# A minibinder against the TipAS antibiotic-recognition domain

Target, from an actinomycete TipAS antibiotic-recognition domain-containing protein: MTERWGDTEAYRQSQGRTASYTKEDWKRITGEMDAIHHRMAGLLAGGVPADSEAAMDVAEEHRRFITGTYYDCGHEMHACLGEMYVADERFTATYEAIRPGLAVYMRDAIVANTARHTTS

Starting minibinder, 67 residues: DEEEEEIEELAKGAIQYLEVLMVPAMMSDPEKAEKFAELASELFEAEEEGDYDAIEELIDEFFELLQ

Predicted starting complex, target first:
């Protein structure tokens, strides 16, 4: 089933964009994404609801970072990523290593952010 | 120490990229997507064990697979 041009283009777009990235680019990118993940973990640690504006704003920052760095990540793709984080243990584990519960929290914040952007 | 931190940061970066690339990869090339998922798992395990030699090999594999 062919869904959309955006999904097919995302993989090729990311290959194109990252082909020119240097080691210094990857170091900067890693640090910025790590900061996003830890901001989300901090909200989780503080008991901030995943559907709060604070958590949704971090989810939007995550989406925009992917878009500016790798591929045009629309809200539907972003939601698919969030669902994958809880469905595939290989990726769930990477979030759980940061903080227990982070994979689900990320997914919930992403889904909430997607809903606020697709229902307007 | 700085070298070990740099290697760990590269591994983290590779894992982060695979975390955002998996869905697009599955839509485009499912067999390569499975290789990415296996690589992510291996990098995560090497990172947890502090096996810097394994991390370096896996990072080389990561860049090759991106080609």
């Amino acid at each position: 089933m062919t869904e959309r041009w955006g999904d097919t283009e995302a993989y090729r777009q990311s290959q194109g964009r990252t082909a020119s990235y240097t080691k210094e680019d990857w170091k900067r990118i890693t640090g910025e994404m790590d900061a996003i993940h830890h901001r989300m973990a901090g909200l989780l640690a503080g008991g901030v609801p995943a559907d709060s504006e604070a958590a949704m704003d971090v989810a939007e920052e995550h989406r925009r970072f992917i878009t500016g760095t790798y591929y045009d990540c629309g809200h539907e793709m972003h939601a698919c990523l969030g669902e994958m984080y809880v469905a595939d243990e290989r990726f769930t584990a990477t979030y759980e290593a940061i903080r227990p519960g982070l994979a689900v929290y990320m997914r919930d914040a992403i889904v909430a952010n997607t809903a606020r952007h697709t229902t307007s | 120490d700085e070298e070990e931190e740099e290697i760990e940061e590269l591994a983290k970066g590779a894992i982060q990229y695979l975390e955002v690339l998996m869905v697009p990869a599955m839509m485009s090339d499912p067999e390569k997507a499975e290789k990415f998922a296996e690589l992510a798992s291996e990098l995560f395990e090497a990172e947890e064990e502090g096996d810097y030699d394994a991390i370096e090999e896996l990072i080389d594999e990561f860049f090759e697979l991106l080609q």

The site on the target was mostly helical and rich in aromatic residues, including Y11, W26, Y70, Y71, Y85, F91 and Y95, alongside charged ones such as D7, D34 and R90. Binder helix 1 supplied most of the interface, with support from helices 2 and 3. All structures and outcomes here were computed, so they are plausible predictions that no measurement has checked.

Each mutant was made from the best design so far, the incumbent, and compared with it. Residues belong to the binder unless marked as the target's.

## Along helix 1

The first mutant was E6R/I15A/E19F/M27E. In the starting design, E6 grazed target K23, I15 lay against target T94, and M27 against target D7. E19 hydrogen-bonded to target T94 and Y95 and, through the backbone, to target Y85. The mutant ranked far lower. R6 and A15 made no lasting contact, F19 met target R90, F91 and T94 without hydrogen bonds, and E27 put a negative charge beside target D7. Lost bonds and charge repulsion probably both contributed.

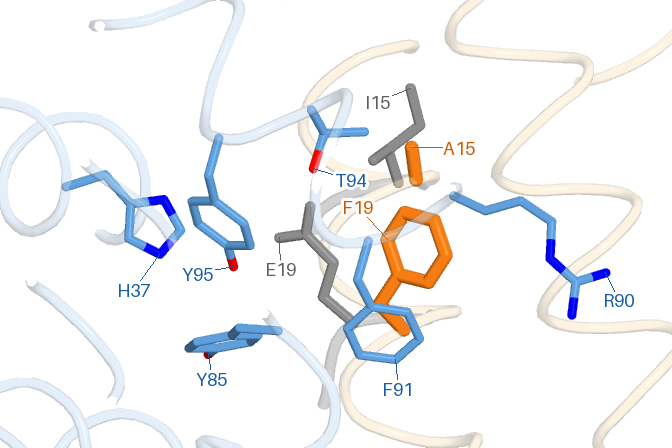
E19F and I15A by target Y85, F91, T94 and Y95, with old side chains gray, new ones orange and target residues blue. Each close-up shows one of several predicted models, with close polar atoms joined by dashes; only those that persist from model to model count as bonds in the text.

S28F replaced a small polar residue that rested against target Y11. Predicted affinity was higher, and this mutant became the incumbent. The phenyl ring kept that contact and also reached target R12, probably covering surface that serine was too short to bury.

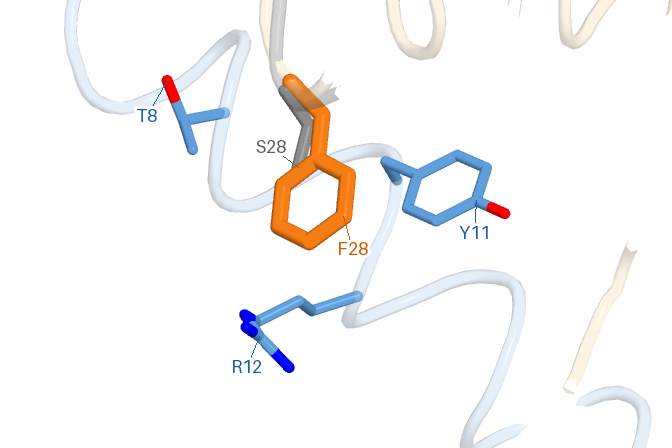
S28F beside target T8, Y11 and R12.

Q16Y/Y17F changed two neighbors. Q16 had touched target T30 and M33 and hydrogen-bonded to the former's backbone, while Y17 sat among target S14, T18, W26 and Y70, bonded to the serine. The pair ranked higher and was carried forward. Y16 lay along target M33, D34 and H37 with a hydrogen bond to the aspartate, and F17 kept tyrosine's packing without its bond. The broader reach of Y16 was a plausible cause, though neither swap was tested alone.

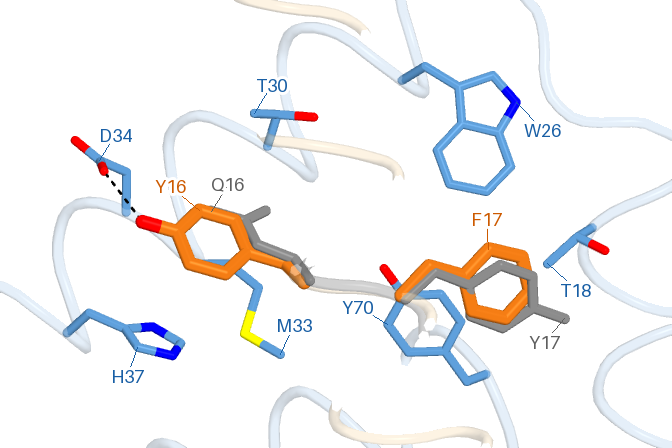
Q16Y and Y17F among target W26, M33, D34, H37 and Y70.

In E6R/P24E, the original glutamate formed a salt bridge with target K23, and the proline nestled among target A10, Y11, Y71 and M77. This mutant ranked far below the incumbent. R6 now faced a like charge. E24 hydrogen-bonded to the backbone of target Y11 but lost target M77, and that bond may not have repaid the cost of placing a carboxylate in a largely nonpolar pocket.

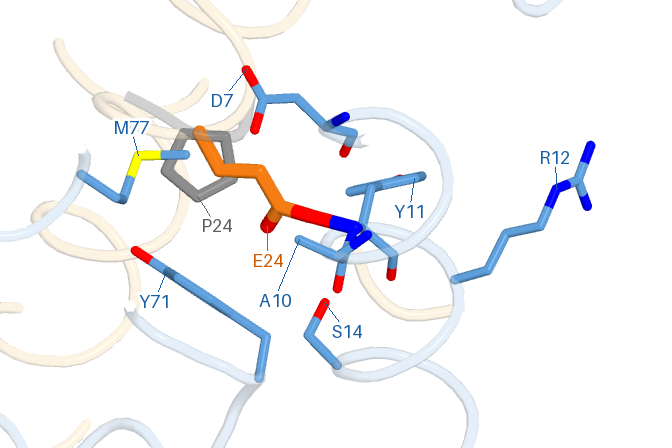
P24E surrounded by target A10, Y11, Y71 and M77.

## Helix 1 and the end of helix 3

F17A/P24G/F28Y/L66W altered the ring beside target W26 and Y70, the proline beside target Y71 and M77, and the ring on target T8, Y11 and R12. It also replaced L66, which had backbone hydrogen bonds with target Y11 and Q15. Predicted affinity was lower. A17 lost target S14 and T18, G24 only skimmed its pocket, Y28 held just target Y11, and W66 moved to target T18 and A19. Underfilled pockets at 17 and 24 were a likely cause.

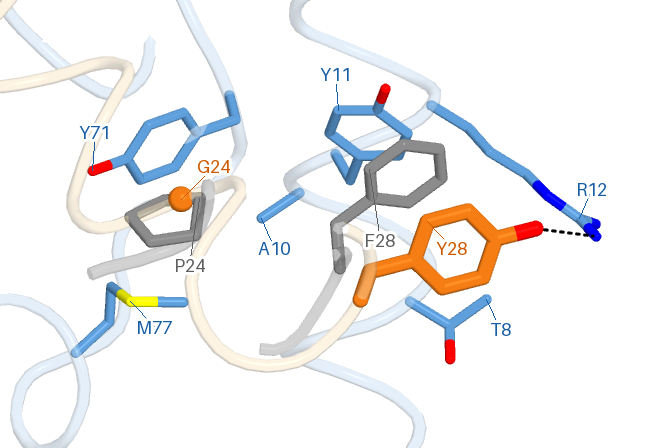
P24G and F28Y near target Y11, R12, Y71 and M77.

F17W/F28S/F44L/L66A revisited the ring by target W26 and two residues on target Y11, and added F44, which covered target A93, T94 and A97. The result ranked far lower. W17 traded target S14 and T18 for target Y11, S28 reached only that tyrosine, L44 touched only target R90, and A66 hardly met target Q15. Helix 2 also lost contacts with target R90 and F91, suggesting that packing had loosened in several places.

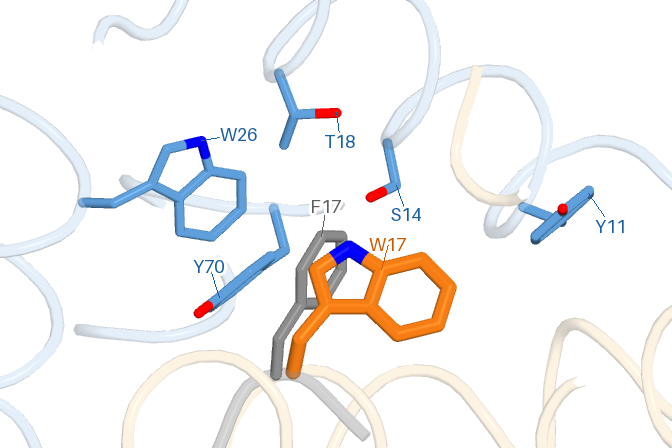
F17W with target Y11, S14, T18, W26 and Y70.

Before L18K/K32R/L65F/L66G, L18 leaned on target F91, K32 and L65 brushed target Y11, and L66 made its backbone bonds with target Y11 and Q15. The swaps left predicted affinity far lower. K18 gained a hydrogen bond to target T94 and R32 one to target Y11, but F65 had no stable contact and G66 lost the backbone bonds. Flexible glycine may have frayed helix 3, and lysine may have been costly to bury.

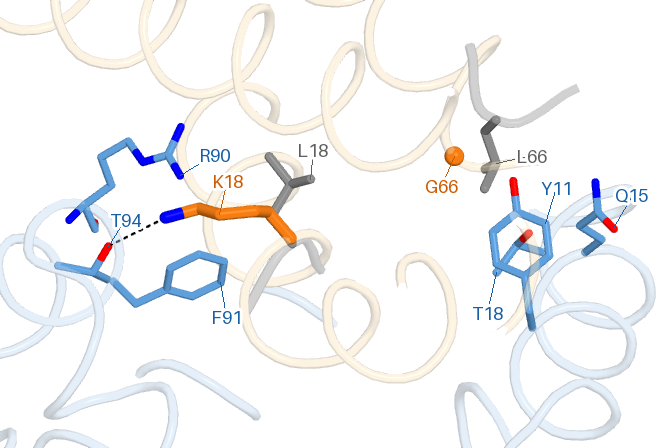
L66G and L18K with target Y11, Q15, F91 and T94.

## The end of helix 1 and helix 2

M22I/P24Y exchanged the methionine against target M84 and F91 and the proline against target A10, Y11, Y71 and M77. It ranked far lower than the incumbent. I22 retained methionine's partners, whereas Y24 lost target Y11 and extended to target W5. The ring may have been too bulky for the proline's pocket, although isoleucine's branching could also have strained the helix.

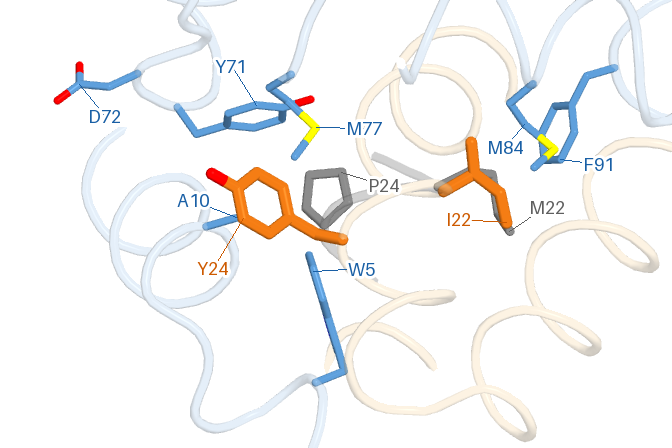
P24Y and M22I near target W5, Y71, M77, M84 and F91.

A25Y/M27F/F28H/E34D involved A25 on target Y11, M27 on target D7, F28 across target T8, Y11 and R12, and E34 in a salt bridge with target R90. Predicted affinity came out far lower. The larger Y25 and F27 found no new partners, H28 kept only target Y11, and D34 lost the bridge, presumably because aspartate was too short. Crowding from the added rings was also possible.

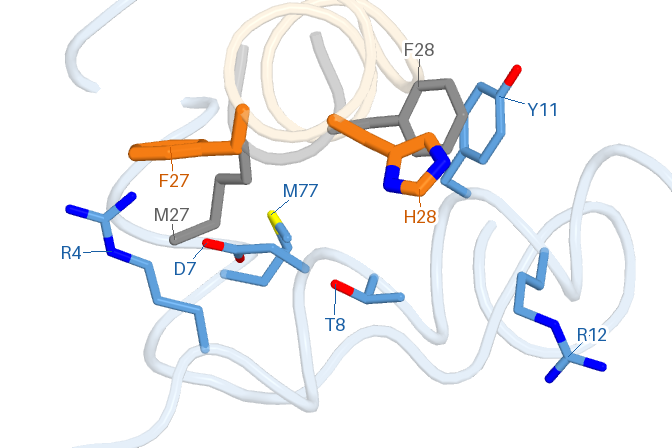
F28H and M27F beside target D7, T8, Y11 and R12.

The single swap A37G removed a helix 2 methyl group that touched target R90. The ranking was essentially unchanged, and the incumbent stayed. G37 made only glancing contact, and the salt bridge from E34 to target R90 disappeared, which suggested that neither interaction contributed much.

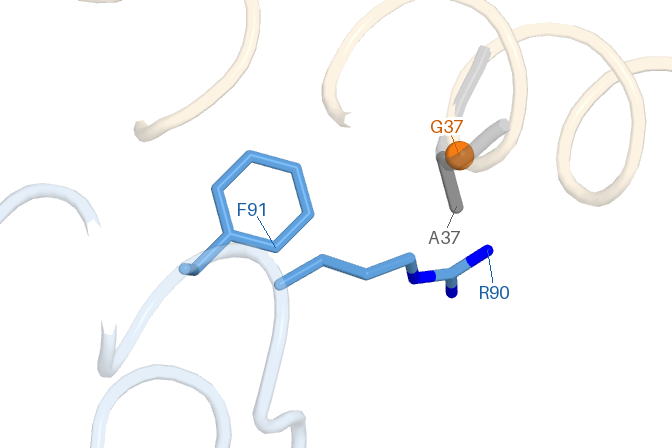
A37G next to target R90 and F91.

F17L/E34S/S41Q/F63Y spanned all three helices. F17 had contacted target S14, T18, W26 and Y70, E34 and S41 had met target R90, and F63 had rested on target W26. This combination ranked far lower. L17 lost target S14 and T18, S34 and Q41 largely let go of the arginine, and Y63 stayed on the tryptophan. Since A37G had shed the same salt bridge harmlessly, the missing ring at 17 was a likelier cause than the missing bridge.

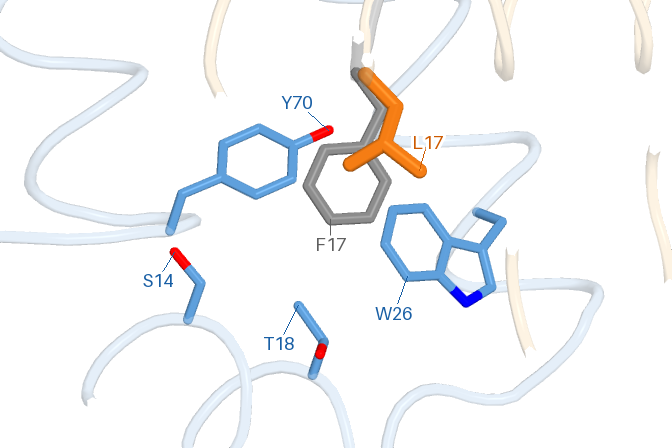
F17L among target S14, T18, W26 and Y70.

## The central face of helix 1 and its flanks

In E19G/F36M, the glutamate being replaced hydrogen-bonded to target H37, T94 and Y95, with a backbone bond to target Y85, while F36 lay against target Y11. Predicted affinity was far lower. G19 barely reached the surrounding target residues, and M36 only grazed target Y11. Removing a polar network and putting glycine within a helix probably explained much of the drop.

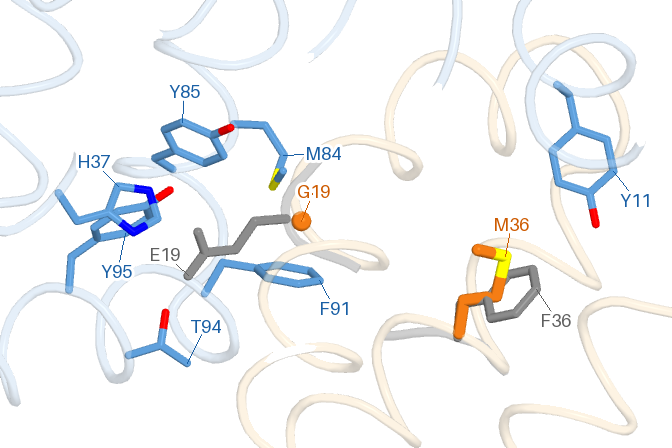
E19G and F36M with target Y11, H37, Y85, T94 and Y95.

L21N put an amide in place of a similarly sized leucine that contacted target Y11. On its own, this swap ranked far lower. N21 hydrogen-bonded to target S14 but left the tyrosine, and neighboring V20 lost its packing against target Y71. This aromatic patch appeared to need nonpolar surface more than an added hydrogen bond.

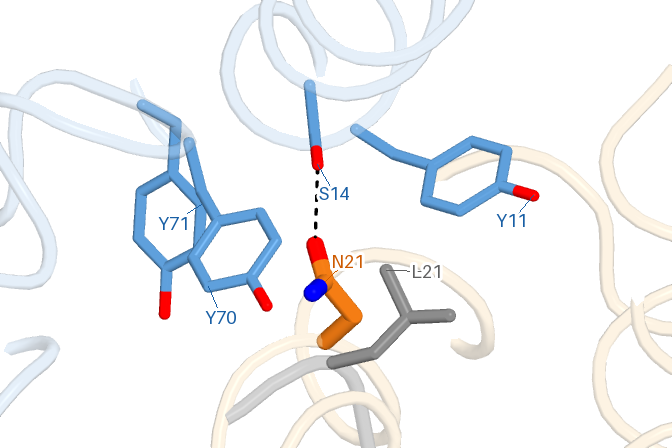
L21N near target Y11, S14, Y70 and Y71.

G13A added a methyl group where glycine had lightly touched target T30. The mutant ranked lower. A13 reached target W26, but packing was lost between E9 and target T30, E19 and target Y85, and F44 and target A93. Although alanine usually stabilizes helices, even a methyl may have nudged this one out of position.

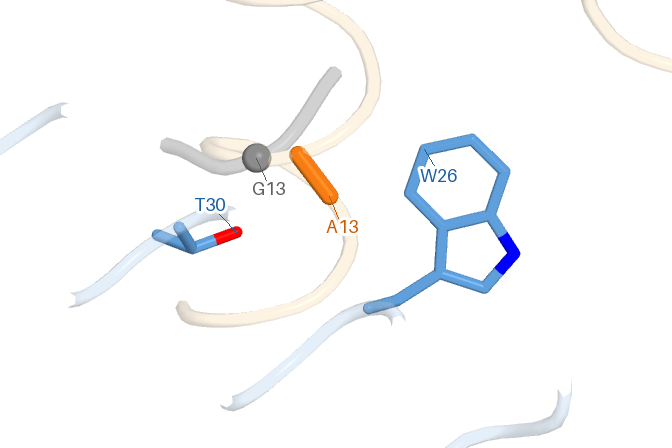
G13A beside target W26 and T30.

E9N/F17I/M27N/F28N replaced E9 on target T30, F17 in its pocket by target W26, M27 on target D7, and F28 over target T8, Y11 and R12. Its predicted affinity was far below the incumbent's. N9 made only faint contact, I17 lost target S14 and T18, N27 hydrogen-bonded to target D7, and N28 lost target R12. Isoleucine repeated the contact losses of alanine and leucine at 17, so reduced packing was again a likely factor.

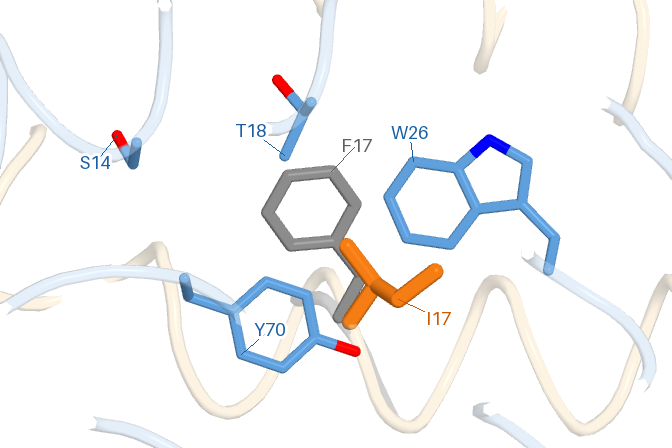
F17I with target S14, T18, W26 and Y70.

I15S/F28D made polar residues of I15, which touched target T94, and F28, which covered target T8, Y11 and R12. The pair ranked lower. S15 had no persistent partner, and D28 touched only target Y11, forming no salt bridge with target R12. Both swaps removed nonpolar surface, which probably accounted for the decline.

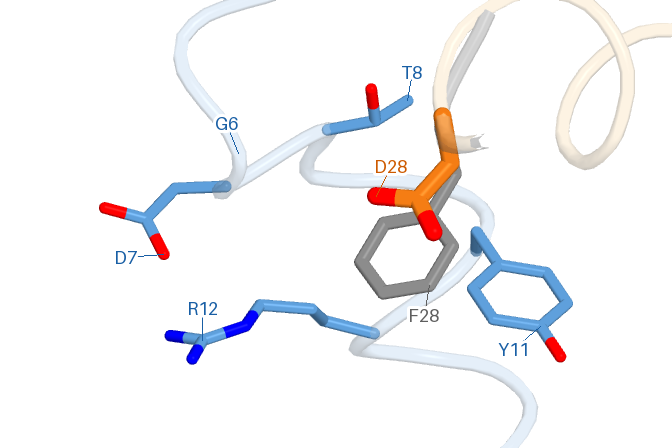
F28D near target D7, T8, Y11 and R12.

In E9I/V20A/M22A/F36M, E9 had touched target T30 and V20 had sat against target I66, Y70 and Y71. M22 had met target M84 and F91, and F36 target Y11. Predicted affinity was higher, and all four swaps entered the incumbent. I9 spanned target K27 and T30. A20 lost packing against target Y71 but kept the backbone bond to it, A22 retained only target F91, and M36 stayed on target Y11.

Elsewhere, L10 gained target K23, and L21 gained target S14 and Y70. The alanines may have let helix 1 settle more closely, but no swap could be credited alone. The presence of F36M here also pointed to E19G as the main liability in the earlier pair.

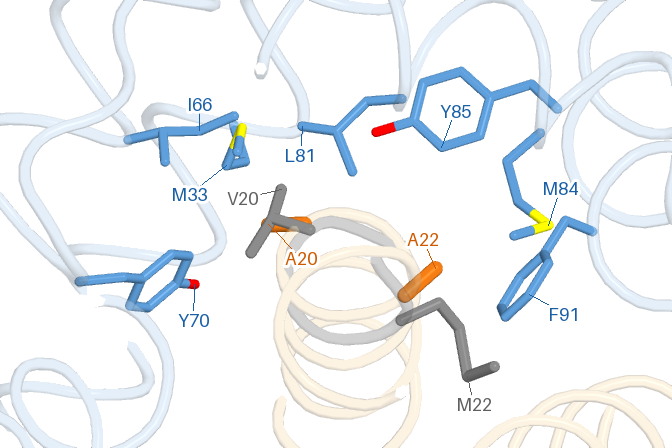
V20A and M22A among target I66, Y70, M84 and F91.

E19F/P24I replaced the glutamate bonded to target Y85 and T94 and the proline enclosed by target A10, Y11, Y71 and M77. It ranked far lower than the new incumbent. I24 kept proline's partners, while F19 touched target R90, F91, T94 and Y95 without hydrogen bonding. As in the other mutants at 19, losing those bonds was a likely cause, though replacing proline could also have altered the helix's shape.

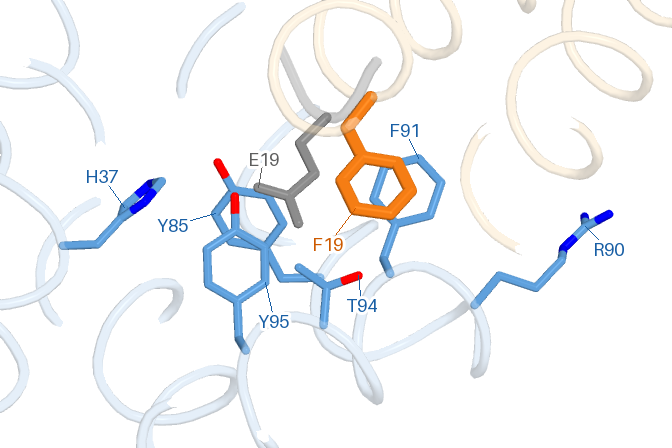
E19F with target Y85, R90, F91, T94 and Y95.

## The whole interface

The best design carried E9I/Q16Y/Y17F/V20A/M22A/S28F/F36M and ranked far higher than the start, with a confidently predicted interface.

Final sequence: DEEEEEIEILAKGAIYFLEALAVPAMMFDPEKAEKMAELASELFEAEEEGDYDAIEELIDEFFELLQ

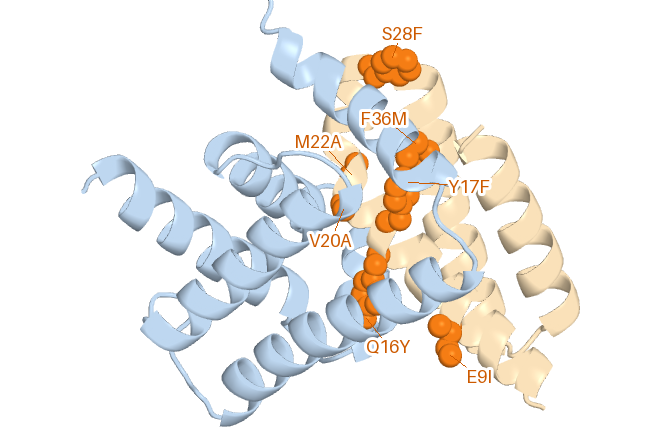
The final complex, with the target pale blue, the binder pale orange and side chains that differ from the start as orange spheres.

The predictions favored a closely fitted, largely nonpolar helix 1. Single swaps gave the clearest evidence: phenylalanine over serine at 28 and leucine over asparagine at 21, both against target Y11, and glycine over alanine at 13, near target W26 and T30.

Combined swaps gave less direct support for phenylalanine at 17 against target W26 and Y70, tyrosine at 16 by target D34, and isoleucine at 9. They also supported proline at 24 and a hydrogen-bonding glutamate at 19, facing target T94. Alanine sufficed at 20 and 22, and the contacts from positions 34 and 37 to target R90 seemed dispensable.

The predictions argued against replacing E19 or P24, shrinking or greatly enlarging F17, and placing like charges beside target D7 or K23. They also disfavored giving up nonpolar packing around target Y11 in exchange for a new hydrogen bond.